# Substitutions in a minibinder against a bacterial cupin

Target, a bacterial cupin type-2 domain-containing protein: MSESETTAAAPARSARFDLEAIAATLPATASTLLVDTYLTDREAASARVFRVYKGTPPHYHATCDEYLYVLSGRGTFWMEDPATVAEFGPGQLLFFERGTVHALPEILGEPLVFLSVDTPRREPTDIVFVNQEDGNAATFLARNA

Starting minibinder, 75 residues: GLTREERENARTFREIKREHKRLVREYRRRGMKDPRFERAAKFVAYALKGGGVEPDVLRALQRVLRKMRRILAAN

Folding the sequences together gives this model.
Amino acid sequence: MSESETTAAAPARSARFDLEAIAATLPATASTLLVDTYLTDREAASARVFRVYKGTPPHYHATCDEYLYVLSGRGTFWMEDPATVAEFGPGQLLFFERGTVHALPEILGEPLVFLSVDTPRREPTDIVFVNQEDGNAATFLARNA
Amino acid sequence: GLTREERENARTFREIKREHKRLVREYRRRGMKDPRFERAAKFVAYALKGGGVEPDVLRALQRVLRKMRRILAAN
């Protein structure tokens, strides 16, 4: 039995990650829209696994491009054009270039869990809501305990 | 005073508000029922109420207004 397999400590230089096992550590409920666990966090890119608990209102990220691979769950999304809503599910990749307004209005199947890679790395405060009344960085995201 | 960029953004915001009103009036005048238009129009109204003048938001709203115009033109 290996005691060295935990990924809770500092980001590794090179590593293998069991994404299903990491996803299983995410809580069943949350007060924020997302809860994430970091896999790596390097200047060039950051990688996280996160769970979505409520549909996300329209927002964008100013400084990073975002790749979201669907590990589990289903939902709806739109990007740039709220008139065109589509469904997504496991095995699909969503890509949002920085500055792209997008939303996930509806969760259709839980748990909704993504592998997220951001280039360059995601600053946790890098969230701009189109309507500021929808929240801020603190209501958007919490780090998994 | 406001910077040049801030003045341009404020002007663009007002133009978006004006164009949004015009498109919604035309849609209503035609008696149309199109969920795509209605979602787009609701989004623009929501964004305008939030008062954001960030350049990325303004660009997104301009794209949505173009979509609303295209929907009207197709009908």

The site consists mostly of target loops. It offers nonpolar and aromatic surface at Pro58, Tyr60, Trp78, Pro82, Ala83, Val101 and Val130, alongside the polar Asn131 and the acidic Glu80, Asp81 and Asp134. The binder faces it with helices 2 and 3.

All structures and binding outcomes here come from computation, not laboratory measurement. Each variant makes one substitution in the template, meaning the best binder so far, which at first is the starting design.

## Ala47→Leu

Q: Is the Ala47→Leu variant an improvement over the template?

A: No, it is predicted to be a large step backward. Ala47, on helix 2, only grazes target Val130, and with leucine the binder cannot be placed reliably. There may be room here for only a small side chain.

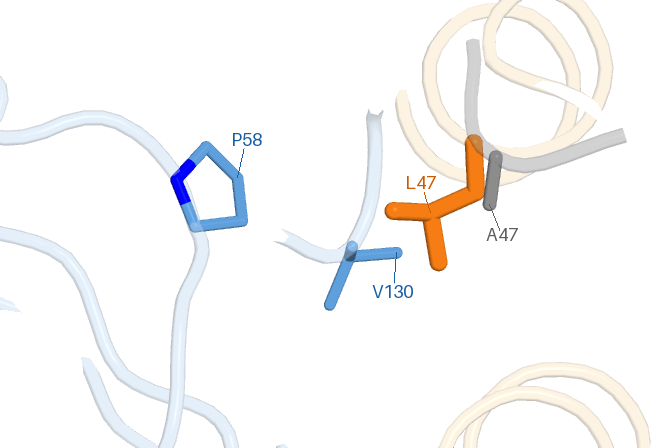
Ala47→Leu, with the old side chain in gray, the new one in orange, and target Pro58 and Val130 in blue. These views use one predicted model apiece and draw its polar contacts as dashes; only those that persist from model to model count as bonds in the text.

## Tyr46→Leu

Q: Does the Tyr46→Leu variant outperform the template at binding?

A: No, it is predicted to underperform. Tyr46, on helix 2, lies against target Pro58, Val130, Asn131 and Asp134, hydrogen bonding to Asp134 and, through its backbone, to Asn131. The variant has no dependable pose, plausibly because leucine lacks both the ring and the hydroxyl.

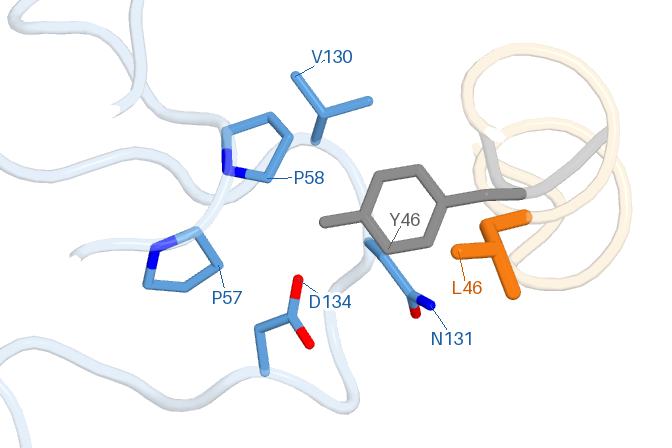
Tyr46→Leu beside target Pro58, Val130, Asn131 and Asp134.

## Val57→Arg

Q: What does Val57→Arg do to affinity?

A: It has no discernible effect on predicted affinity, so valine stays. Arginine preserves this helix 3 position's contact with target Val130 and adds hydrogen bonds to the target backbone at Phe129 and Val130. The cost of ordering a long, charged side chain may cancel their benefit.

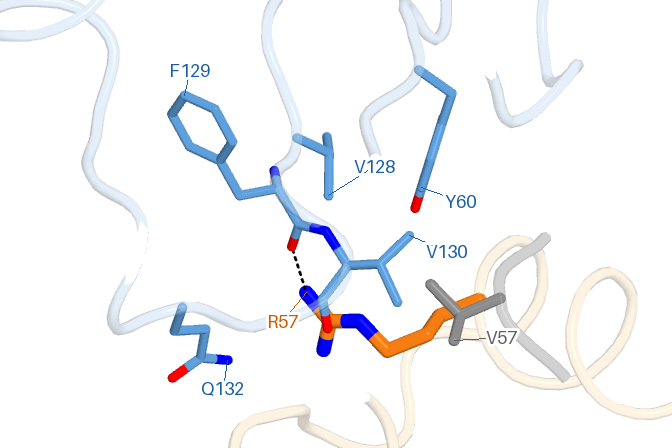
Val57→Arg near target Tyr60, Phe129 and Val130.

## Val64→Lys

Q: If we introduce Val64→Lys, does binding go down?

A: Yes, modelled binding drops steeply. Val64, on helix 3, rests on target Pro82, whereas the lysine variant yields no trustworthy complex. A charge is probably unwelcome against the nonpolar proline ring, even with acidic residues nearby.

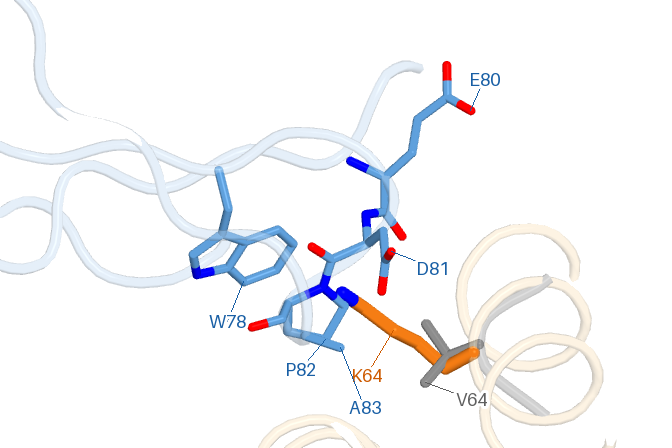
Val64→Lys laid onto the template's pose, near target Glu80, Asp81 and Pro82.

## Ala60→His

Q: Is Ala60→His neutral as far as binding goes?

A: No, it is predicted to be beneficial, and this variant becomes the template. Ala60, on helix 3, reaches only target Val101. Histidine keeps that contact, extends to target Trp78 and Glu80, and hydrogen bonds to the Glu80 backbone.

Elsewhere, binder Arg39 loses its hydrogen bond to the backbone of target Pro82, and binder Asp56 leaves target Tyr60. A ring that both fills space and bonds appears to outweigh those losses.

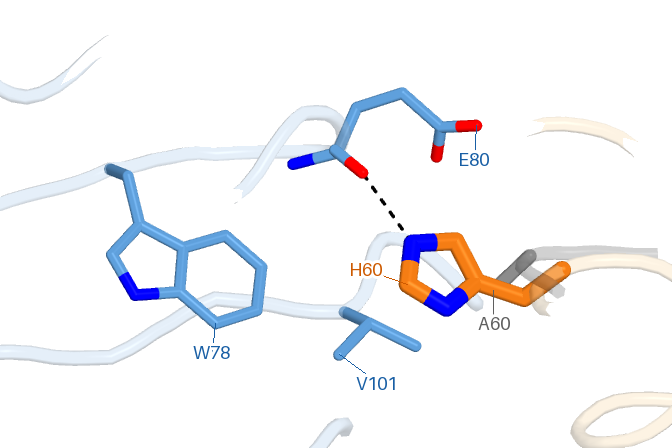
Ala60→His beside target Trp78, Glu80 and Val101.

## Arg39→Lys

Q: Does Arg39→Lys improve on the template?

A: No, computed binding takes a step backward. Arg39, on helix 2, touches target Ala83 and Val85 and hydrogen bonds to the Ala83 backbone. Lysine retains only the packing against Ala83, suggesting that arginine's reach and guanidinium group matter beyond charge. Meanwhile, binder Asp56 regains target Tyr60, and binder Lys67 stops packing against target Asp81.

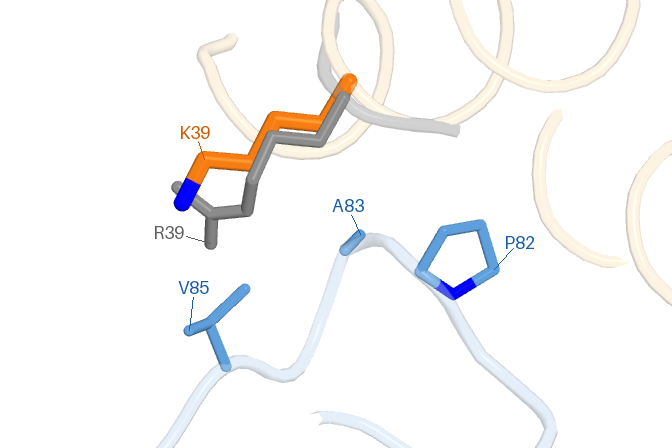
Arg39→Lys with target Pro82, Ala83 and Val85.

## His60→Lys

Q: Does the His60→Lys variant outperform the template?

A: No, it is expected to bind far less well. His60 sits against target Trp78, Glu80 and Val101, but with lysine the binder's position is uncertain. A flexible, charged chain seems a poor replacement for a compact ring beside tryptophan and valine.

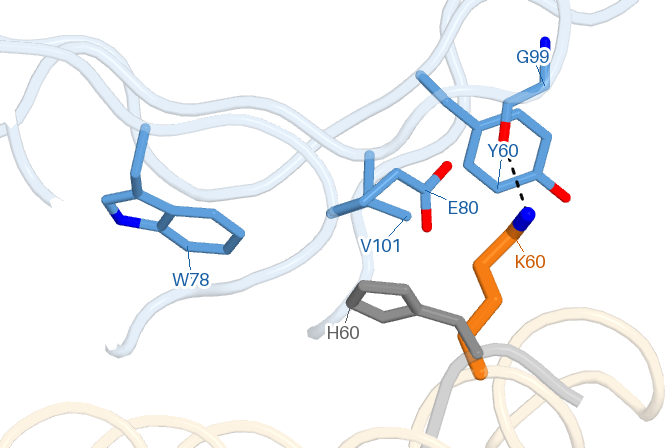
His60→Lys among target Tyr60, Trp78, Glu80 and Val101.

## Phe43→Ile

Q: How does Phe43→Ile affect affinity?

A: Predicted affinity decreases sharply. Phe43, on helix 2, spans a hydrophobic patch formed by target Pro58, Trp78, Pro82 and Val130. No reliable pose emerges with isoleucine, whose shorter, branched side chain probably cannot cover the same surface.

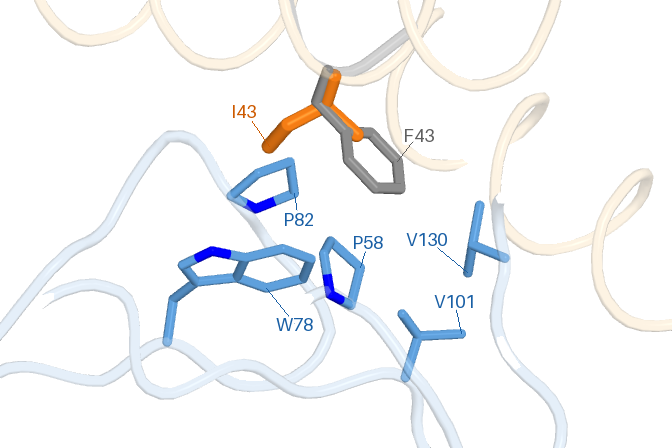
Phe43→Ile laid onto the template's pose, with target Pro58, Trp78, Pro82 and Val130.

## His60→Val

Q: Does binding fall if we introduce His60→Val?

A: Yes, it is predicted to drop. Like the original alanine, valine meets only target Val101, giving up histidine's contacts with target Trp78 and Glu80. Binder Arg39 recovers its hydrogen bond to the backbone of target Pro82, which apparently does not compensate.

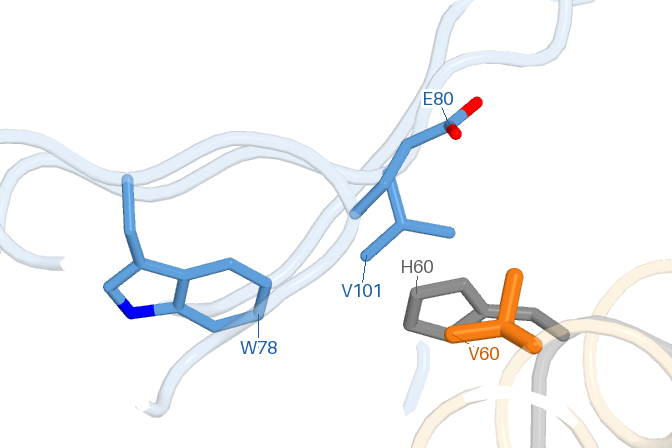
His60→Val beside target Trp78, Glu80 and Val101.

## Tyr46→Leu with His60 present

Q: Is Tyr46→Leu neutral in the template that carries His60?

A: No, it is predicted to be highly detrimental. Here Tyr46 contacts target Pro58, Asn131 and Asp134 with its hydrogen bonds intact, and leucine again leaves the complex poorly defined. The gain on helix 3 does not seem to make the tyrosine dispensable.

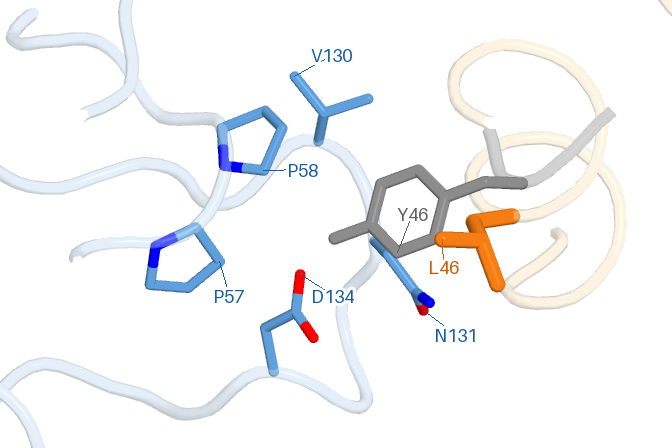
Tyr46→Leu near target Pro57, Pro58, Asn131 and Asp134.

## Ala40→Leu

Q: Is the Ala40→Leu variant an improvement over the template?

A: Yes, predicted binding improves, and Leu40 is carried forward. Ala40, on helix 2, scarcely reaches target Pro82 and Ala83, while leucine settles against both, probably filling a gap with nonpolar surface. Binder Tyr46 also regains target Val130 and binder Asp56 regains target Tyr60, although binder Arg39 loses target Val85.

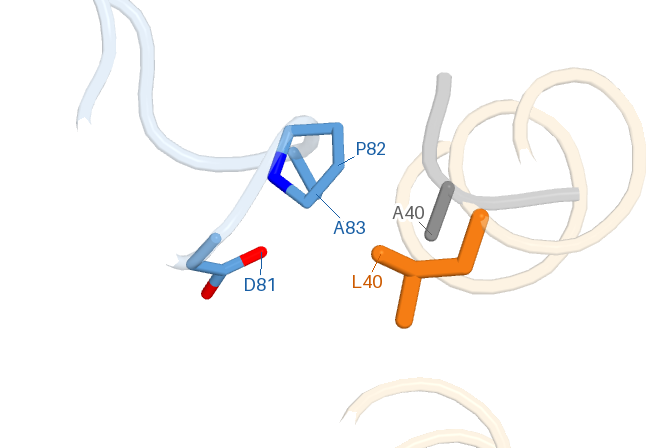
Ala40→Leu with target Asp81, Pro82 and Ala83.

## Tyr46→Thr

Q: Does the Tyr46→Thr variant bind better than the template?

A: No, it underperforms in the prediction. Tyrosine's hydrogen bonds and its packing across target Pro58, Val130, Asn131 and Asp134 give way to a glancing contact with Asn131. Threonine has a hydroxyl but is presumably too short to deliver it to Asp134.

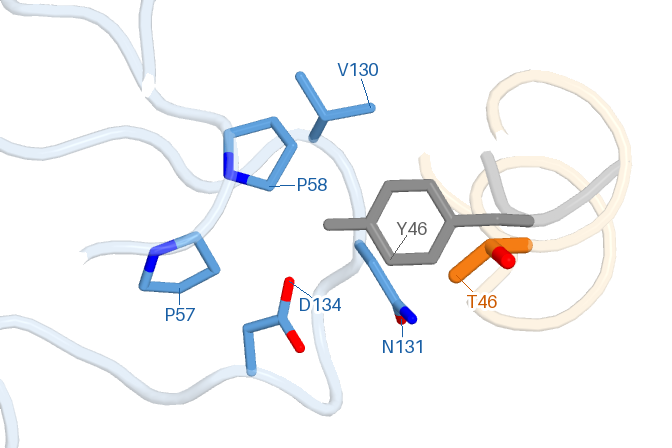
Tyr46→Thr beside target Pro58, Val130, Asn131 and Asp134.

## Asp56→Ile

Q: What effect does Asp56→Ile have on affinity?

A: Computed affinity increases, and Ile56 joins Leu40 and His60 in the template. Asp56, on helix 3, touches target Tyr60, while isoleucine reaches target Gly99 as well. A hydrophobic side chain likely suits the tyrosine ring better than a carboxylate does. The gain comes even though binder Arg39 loses its hydrogen bond to the backbone of target Ala83.

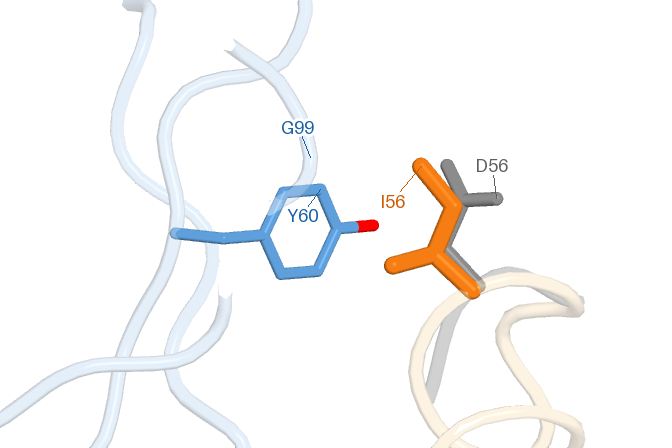
Asp56→Ile with target Tyr60 and Gly99.

## Tyr46→Gly

Q: If we introduce Tyr46→Gly, does binding go down?

A: Yes, predicted binding drops a long way. Glycine keeps the backbone hydrogen bond to target Asn131 but loses all of tyrosine's packing and the bond to target Asp134. It may also loosen the helix.

Binder Lys49 gains a salt bridge with target Glu133, and binder Arg39 trades packing against target Pro82 for a hydrogen bond to the Ala83 backbone. Neither appears to make up for the missing side chain.

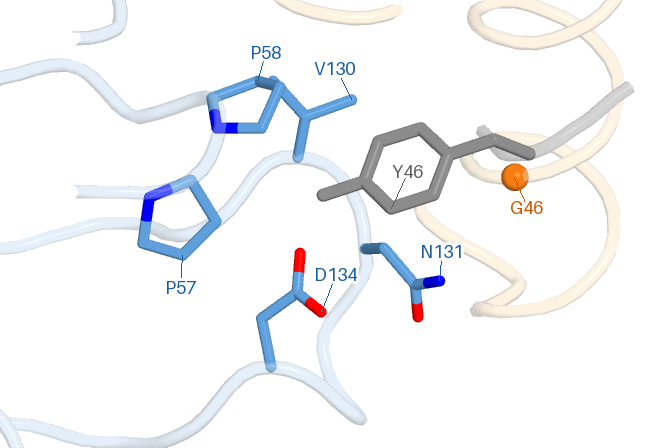
Tyr46→Gly near target Pro58, Val130, Asn131 and Asp134.

## Phe43→Leu

Q: Is Phe43→Leu a neutral substitution?

A: No, it is strongly detrimental to modelled binding. Leucine still touches target Pro58, Trp78 and Pro82 but misses Val130. That loss alone hardly explains so large an effect. Together with the isoleucine result, it suggests that the patch favors a broad, flat aromatic ring.

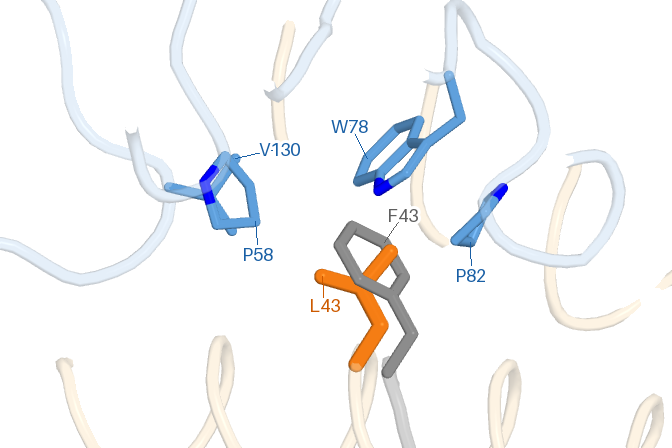
Phe43→Leu among target Pro58, Trp78, Pro82 and Val130.

## Gly50→Leu

Q: Does Gly50→Leu improve on the template?

A: No, it is predicted to be a major step backward. Gly50, on helix 2, just brushes target Asn131 and Gln132, and the leucine variant finds no convincing placement. The target may pass too close here to admit a bulky side chain.

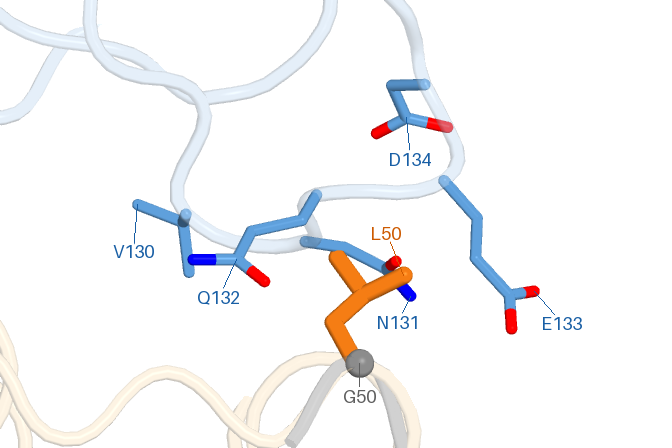
Gly50→Leu laid onto the template's pose, near target Asn131, Gln132 and Glu133.

## Ala40→Leu, Asp56→Ile and Ala60→His together

The best design overall carries these three substitutions. It is predicted to bind far better than the starting design, and its interface is modelled with confidence.

Its sequence: GLTREERENARTFREIKREHKRLVREYRRRGMKDPRFERLAKFVAYALKGGGVEPIVLRHLQRVLRKMRRILAAN

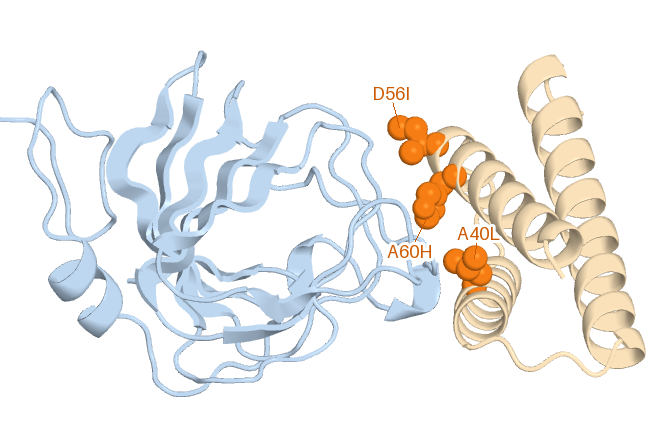
The whole complex, with the target in pale blue, the binder in pale orange, and binder Leu40, Ile56 and His60 as orange spheres.

## What this target wants from a binder

On helix 2, the predictions favor two aromatic anchors. Phe43 covers the hydrophobic patch around target Trp78, and Tyr46 combines packing with a hydrogen bond to target Asp134. Leucine is preferred to alanine at position 40, against target Pro82 and Ala83, and arginine to lysine at position 39.

On helix 3, they favor histidine at position 60, where it reaches target Trp78 and the Glu80 backbone. Nonpolar side chains flank it, with Ile56 against target Tyr60 and Val64 against target Pro82. Position 57 accepts valine or arginine. Binder Arg63 and Lys67 meet target Glu80 and Asp81, though no variant tests their contribution.

The predictions argue against replacing the rings at binder positions 43, 46 and 60 with nonaromatic residues, putting lysine at 60 or 64, or adding leucine's bulk at Ala47 or Gly50. A light contact can mean either spare room or a tight fit, as positions 40 and 47 suggest, so each small residue needs its own test.